Client: The target is the divalent-cation tolerance protein CutA from Thermomonosporaceae: MTDYLQVSTTVDSRDAGMALIRSAVEARLAASGQVFGPAGSVFRHLDELGTGEEWQVFLRTTSDRYSELEKHLVDEHPWDNPEVTYTVIDGGSARYLEWLRRETTS

The starting minibinder is: SKSLLSKEMAEKFKQGLIKYAKAIGSKAAWRTADDVYNLVKKLGVGALVEKKGDNFIWIIELLSGEIKRFSSLTDAHEFLKKLSQ

Predicted complex (target, then binder):
């Protein structure tokens, strides 16, 4: 059984997000993606409370492609430990999900 | 294993990284600073920061005694990643 996934990562610009989505879609590792931002962020790095801007990237793919997509995202990312997480898409319209599967089949 | 990075040096370098990240104000700057700090600690290299006017100069001393200077933290990051491979 193949699961449909929404994959999440973050980038430091809209252009970086668009480039990352383009490379993933061109390789059929994802069917589509979007970049959202700028987003305000609060975090702790270097034991210090910090703030900054970031851009959220979402990608849609299948569980069959996820390991390769994850590797692609980590390899393309400027940070050593980038955010790469996913949620399972538990359902959707049949024609959309069929399109998603077709576009992630190599 | 050998280390050129004293506790005092590490703390001063960390404070320099924090100052840099706050000045830039992006999450990317904080993430790069965090990565550089972790790599410096892992590799045990000497690490210093100098401020020339409004610019930061990142200084890495290798165990060989060779000294590398970077005007870009991103470039220092790439160098350290290469060294760690």
């Amino acid at each position: 059984m193949t699961d449909y996934l929404q994959v999440s990562t973050t980038v430091d610009s809209r252009d970086a997000g668009m480039a990352l989505i383009r490379s993933a879609v061109e390789a059929r590792l994802a069917a589509s993606g979007q970049v959202f931002g700028p987003a305000g962020s609060v975090f702790r790095h270097l034991d210090e409370l910090g703030t900054g801007e970031e851009w959220q990237v979402f990608l849609r793919t299948t569980s069959d492609r996820y390991s390769e997509l994850e590797k692609h995202l980590v390899d393309e990312h400027p940070w050593d430990n980038p955010e790469v997480t996913y949620t399972v898409i538990d359902g959707g319209s049949a024609r959309y999900l069929e399109w998603l599967r077709r576009e992630t089949t190599s | 294993s050998k280390s050129l990075l004293s506790k005092e040096m590490a703390e001063k370098f960390k404070q320099g990284l924090i100052k840099y990240a706050k000045a830039i104000g992006s999450k990317a700057a904080w993430r790069t600073a965090d990565d550089v700090y972790n790599l410096v600690k892992k590799l045990g290299v000497g690490a210093l920061v100098e401020k020339k006017g409004d610019n930061f100069i990142w200084i890495i001393e290798l165990l060989s005694g060779e000294i590398k200077r970077f005007s870009s933290l991103t470039d220092a990051h790439e160098f350290l990643k290469k060294l760690s491979q």

Consultant: All structures and binding effects here are computed predictions, not laboratory measurements.

Client: If we make A28G, do we lose affinity?

Consultant: No, we are predicted to gain it. A28, in the binder's second helix, rests against the target's D12 and W79. Glycine instead hydrogen-bonds to D12 through its backbone, and binder G25 gains a backbone bond with target E53. Dropping the methyl probably allows a closer approach. This becomes the working design.

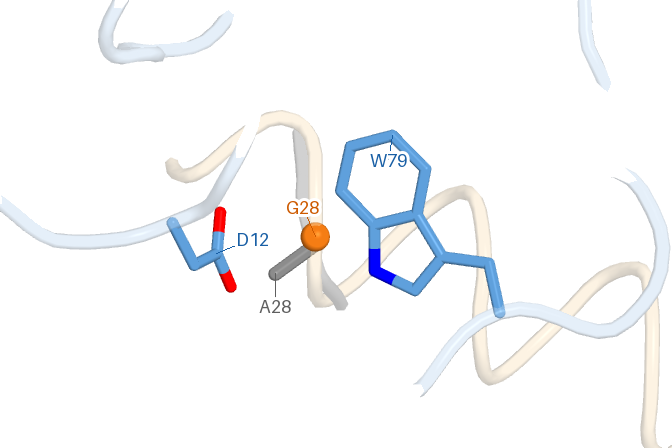
A28G beside target D12 and W79, with the old side chain gray, the new one orange and target residues blue. Throughout, dashed lines are the polar contacts of just the one model drawn; only those that persist from model to model count as bonds in the text.

Client: Rate R31Q as a modification to the binder's binding.

Consultant: Harmful, by the prediction. R31, in the second helix, lies against target H45 and W79, bonds to the N81 backbone and forms a salt bridge with E83. The shorter, neutral glutamine keeps H45 and N81 but loses W79 and E83. Binder K27 also loses its backbone bond to target E53. Arginine stays.

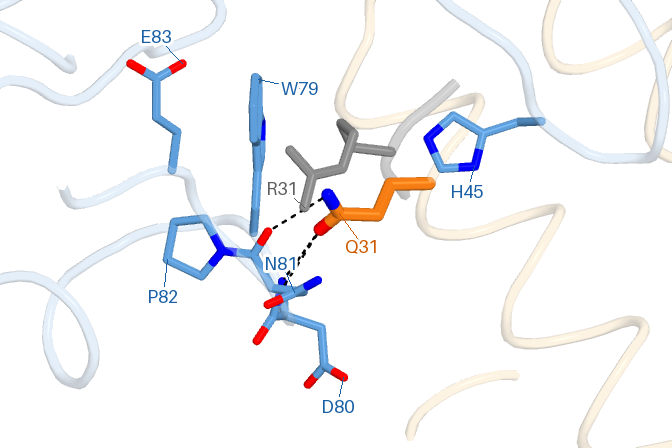
R31Q with target H45, W79, N81 and E83.

Client: What happens to binding if we go with D34E?

Consultant: It is predicted to improve. This second-helix aspartate hydrogen-bonds to target H45 and touches H45 and L46. Glutamate retains all that and, probably through its extra reach, bonds to the L46 backbone. Binder S26 also gains a hydrogen bond to target D12. D34E joins the working design.

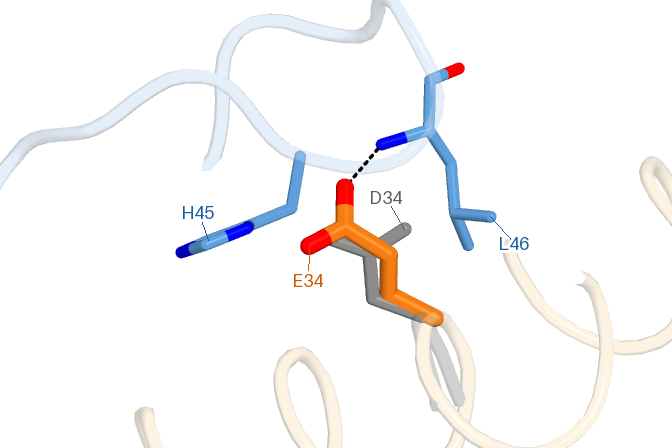
D34E with target H45 and L46.

Client: How would A33S change the interaction with the target?

Consultant: It likely wouldn't, according to the model. Alanine and serine are both small, and either only grazes target L46 from the second helix. A salt bridge appears between binder K81 and target D80 without evident benefit. We keep alanine.

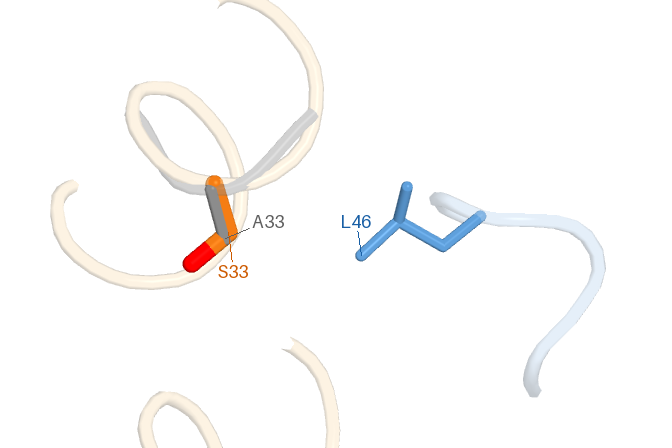
A33S near target L46.

Client: Does R31W cost us affinity?

Consultant: Yes, predicted affinity falls sharply. Tryptophan lies against target H45, W79 and N81, but lacks arginine's charge and its bond to the N81 backbone. Binder K27 again loses its bond to target E53. Aromatic bulk seems a poor substitute, so arginine remains.

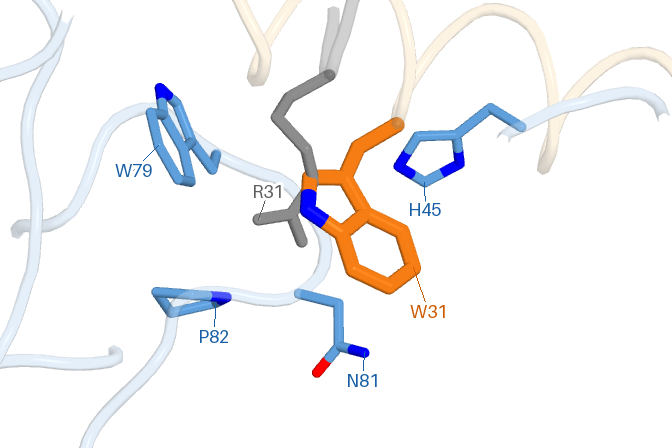
R31W with target H45, W79 and N81.

Client: How do you rate G28N?

Consultant: Very harmful, the model suggests. Asparagine hydrogen-bonds to target D12 and W79, where glycine offers only its backbone bond to D12. But binder S26 loses D12, and binder D35 loses target D80. The side chain probably crowds the site, so glycine stays.

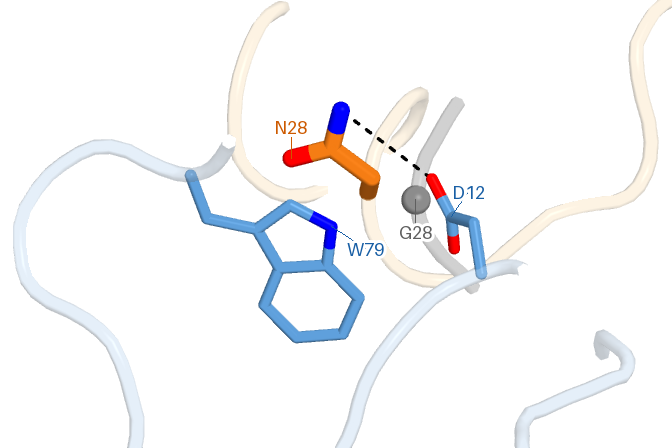
G28N with target D12 and W79.

Client: What happens to binding with K12E?

Consultant: Nothing really; predicted binding is roughly unchanged. Neither residue makes lasting contact with the target from this first-helix position, which probably explains why reversing the charge matters so little. We keep lysine.

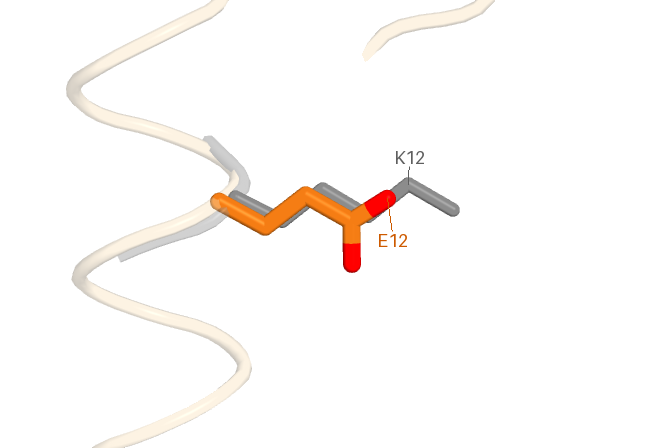
K12E, with no target residue close enough to draw.

Client: How would G28E change the interaction?

Consultant: It would weaken it greatly, as modelled. Glutamate presses on target D12 and W79 without glycine's backbone bond, bringing acid next to acid. Binder D35 and H77 both lose target D80. Alanine, asparagine and glutamate all trail glycine, suggesting there is little room here. Glycine remains.

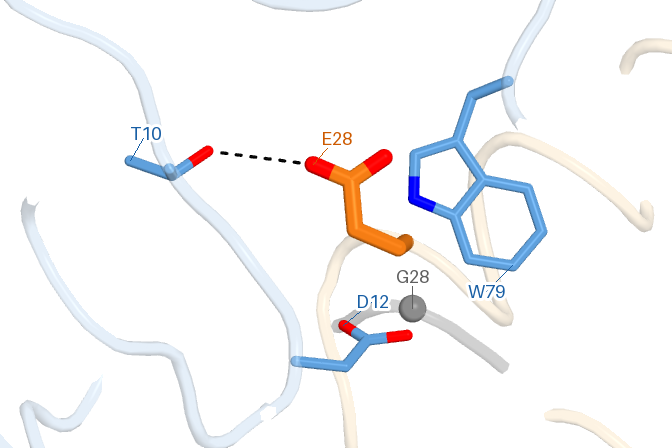
G28E with target T10, D12 and W79.

Client: If we make R31Q now that E34 is in place, do we lose affinity?

Consultant: Yes, the predicted loss is large. Glutamine preserves arginine's contacts with target H45, W79 and N81, yet binder K27 loses its bond to target E53, and binder G28 its bond to D12. Arginine may help seat the neighbouring stretch of binder, and we retain it.

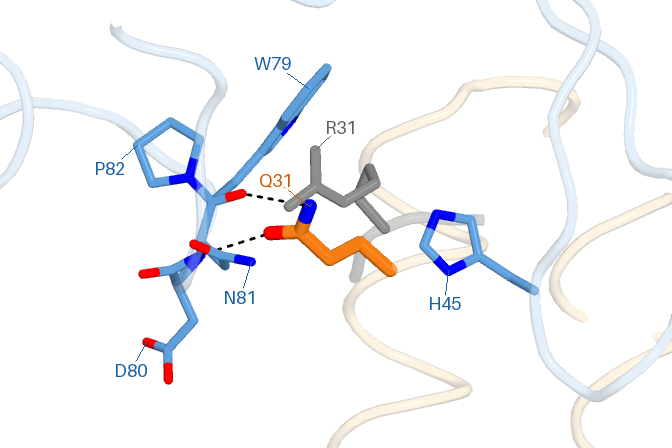
R31Q with target H45, W79, D80 and N81.

Client: Rate T32I for binding.

Consultant: Neutral, most likely, on the prediction. This second-helix threonine only brushes target W79. The more hydrophobic isoleucine settles against the ring, as does binder K27, but the added contact brings no clear gain. Threonine stays in the working design.

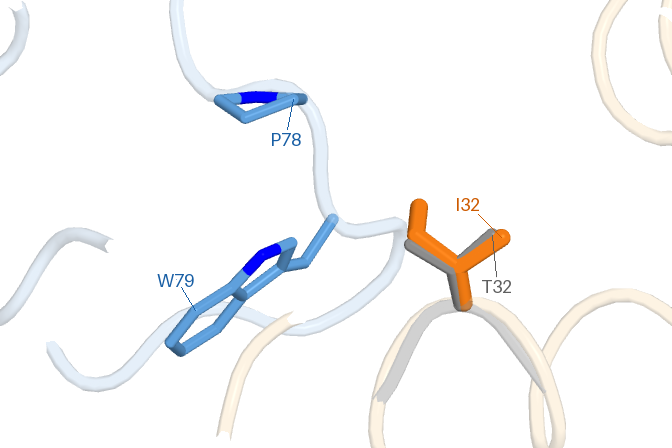
T32I with target P78 and W79.

Client: What if we go with I18F?

Consultant: Predicted binding gets much weaker. From the first helix, I18 touches target L46 and E48. Phenylalanine reaches only E48, and binder K22 loses its salt bridge to that residue. The rigid ring probably fits worse than a branched aliphatic chain. We keep isoleucine.

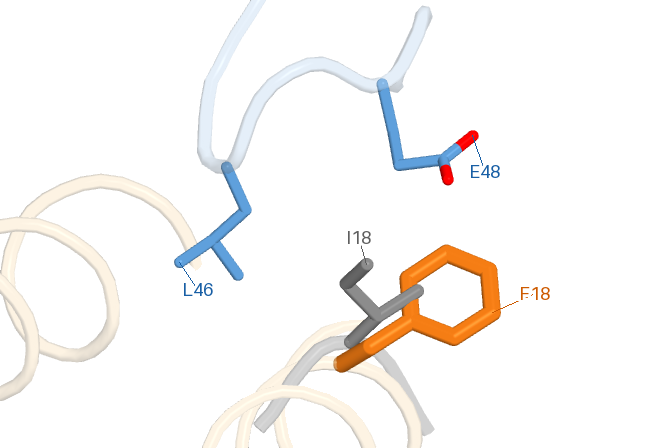
I18F with target L46 and E48.

Client: How would L39I affect the interaction?

Consultant: The model expects little change. Both of these similar hydrophobic side chains sit in the second helix, only skimming target D80. Leucine stays.

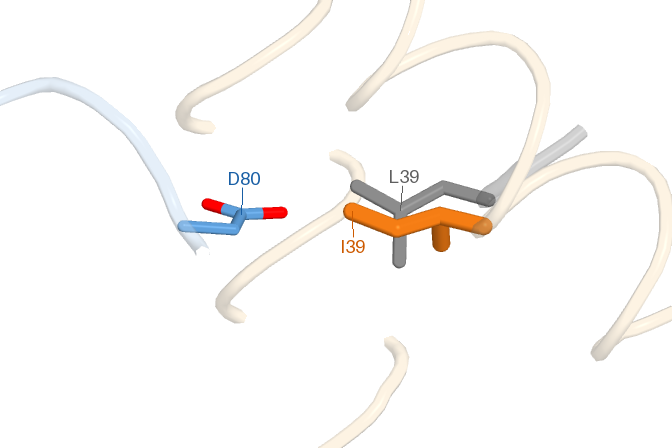
L39I near target D80.

Client: Do we lose affinity with K81R?

Consultant: No, predicted affinity is kept. This third-helix lysine lightly touches target P78 and D80. Arginine forms a salt bridge with D80 and bonds to the backbone of the target's H77, but gains nothing overall, perhaps because such bonds at the rim compete with water. We keep lysine.

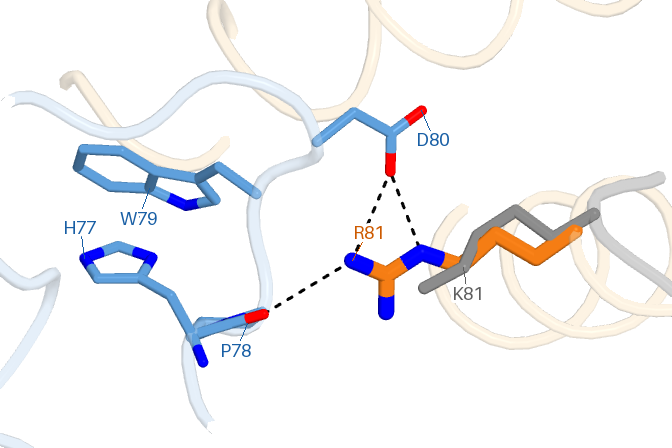
K81R with target H77, P78 and D80.

Client: Rate L17E, S26T and T32I together.

Consultant: Beneficial, the prediction says. Position 17, in the first helix, only grazes target L46 before and after. In the loop preceding the second helix, T26 keeps serine's hydrogen bond to target D12 and adds close contact with it. I32 and binder K27 come to rest on target W79. T32I alone was neutral, so no single mutation can take the credit. All three enter the working design.

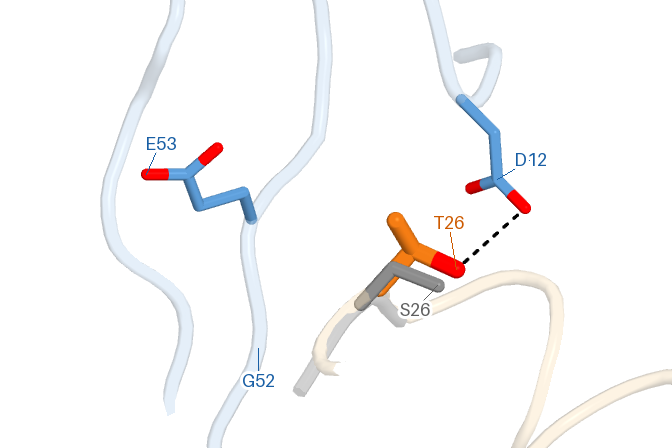
S26T with target D12, G52 and E53.

Client: What happens if we then make I32T?

Consultant: Binding is predicted to weaken greatly. Threonine loses isoleucine's contact with target W79, while binder D35 loses target D80 and binder I18 loses target E48. Isoleucine therefore matters alongside E17 and T26, although the contacts don't explain why it was neutral earlier. It stays.

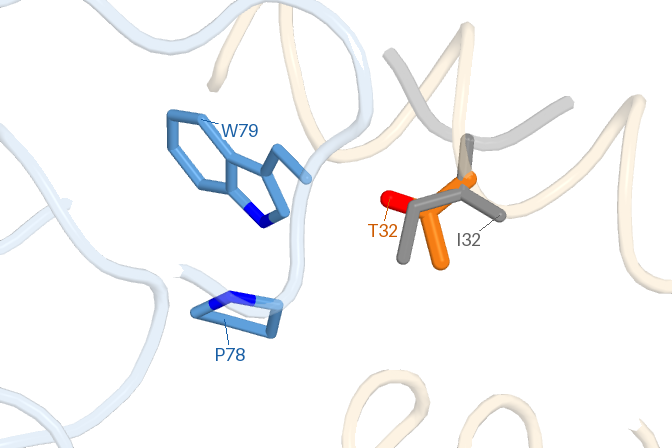
I32T with target P78 and W79.

Client: How would A33V change the interaction?

Consultant: It would weaken it considerably, in the model. Valine makes fuller contact with target L46 than alanine does, but binder R31 loses its salt bridge to target E83. Since serine was tolerated, valine's branched bulk may disturb the helix or its seating. We keep alanine.

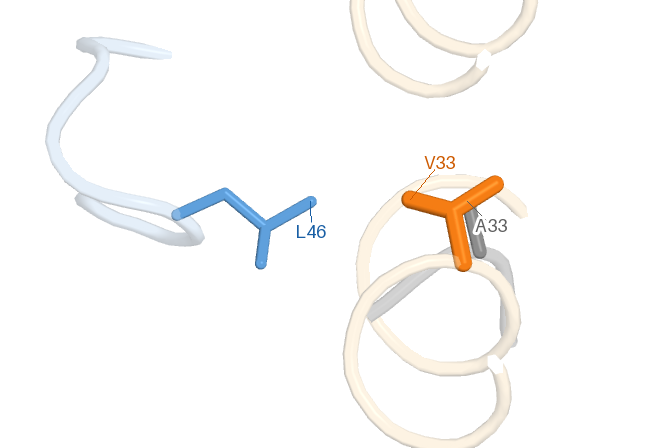
A33V beside target L46.

Client: If we make R31D, does affinity drop?

Consultant: Yes, steeply, by the prediction. Aspartate bonds to the backbone of target D80 and N81, but gives up H45 and the E83 salt bridge and puts negative charge near D80. As with every replacement of R31, binder K27 loses its backbone bond to target E53. Arginine remains.

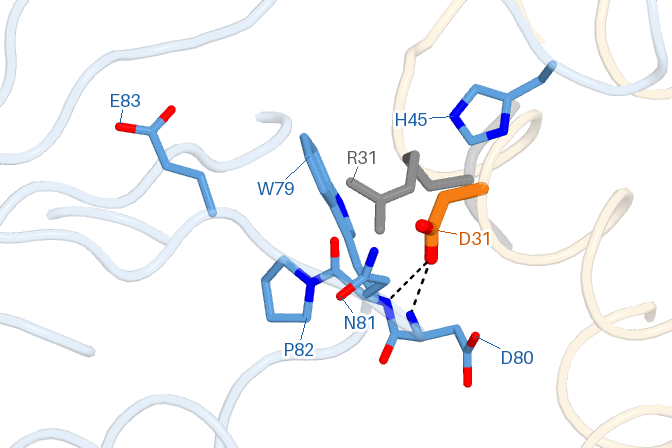
R31D with target H45, W79, D80, N81 and E83.

Client: How do you rate K14D, T26A and K27R together?

Consultant: Very harmful, according to the model, which cannot place this binder reliably. In the working design, first-helix K14 pairs with target D47, and T26 bonds to D12. Second-helix K27 lies against target F43 and W79 and pairs with E54 and E83. D14 might repel D47, A26 lacks the hydroxyl, and R27 is bulkier, but their effects cannot be separated. None is adopted.

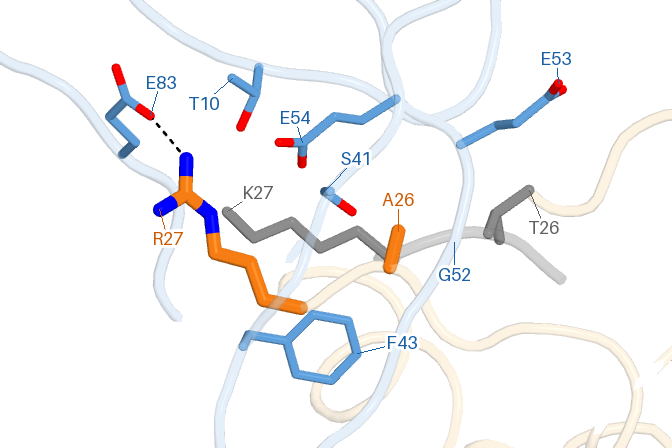
K27R and T26A with target F43, E53, E54 and E83.

Client: What happens to binding with E34K?

Consultant: It is predicted to get far weaker, with no dependable bound arrangement. Glutamate hydrogen-bonds to target H45 and the L46 backbone. Lysine's positive tip cannot accept hydrogen bonds, which plausibly explains why it fares worse than either acid. Glutamate stays.

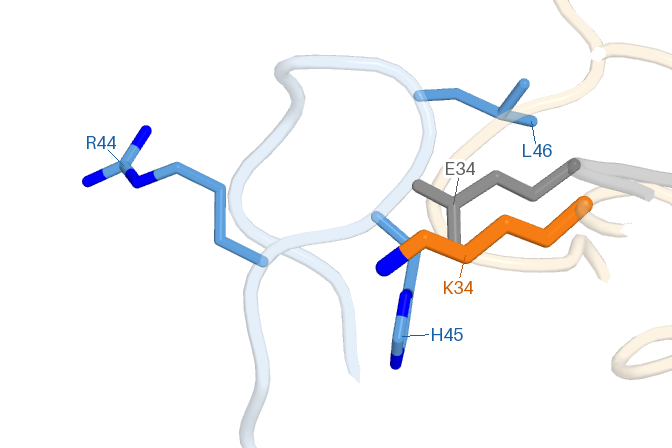
E34K laid onto the earlier design's pose, with target R44, H45 and L46.

Client: Which design is best overall?

Consultant: The one carrying L17E, S26T, A28G, T32I and D34E. It is predicted to bind far better than the start, with a confidently modelled interface.

Its sequence is: SKSLLSKEMAEKFKQGEIKYAKAIGTKGAWRIAEDVYNLVKKLGVGALVEKKGDNFIWIIELLSGEIKRFSSLTDAHEFLKKLSQ

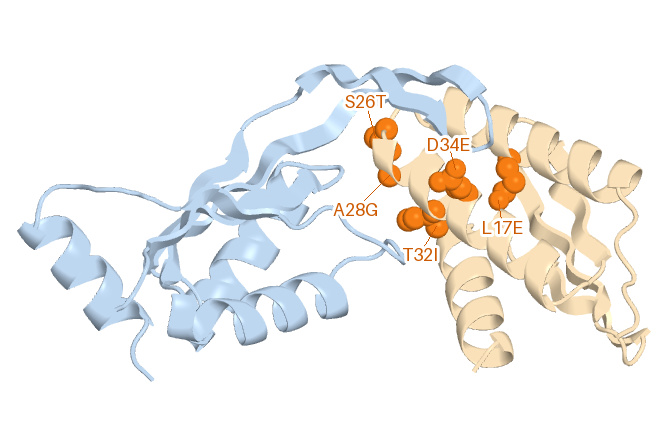
The final complex, with the target pale blue, the binder pale orange and side chains that differ from the start as orange spheres.

Client: What does this target want from a binder?

Consultant: The predictions favor an interface carried by the second helix and the loop before it. They prefer glycine at binder position 28 near target D12, arginine at 31 between H45, W79 and E83, and glutamate at 34 for H45 and the L46 backbone. In the final setting, hydrophobic I32 against W79 matters too, with T26 offering a hydroxyl to D12.

Binder W30 covers target F43, H45, L46, E48 and G50, though no substitution tests it. Binder K14, K22 and K27 supply positive charge to target D47, E48 and E54, while aliphatic I18 fits against L46 and E48.

The predictions disfavor side chains at 28, the tested replacements for R31, an aromatic ring at 18, branched bulk at 33 and positive charge at 34. Positions 12, 39 and 81 tolerate the changes tried without benefit. Extra contacts seem to help only when the rest of the interface stays seated.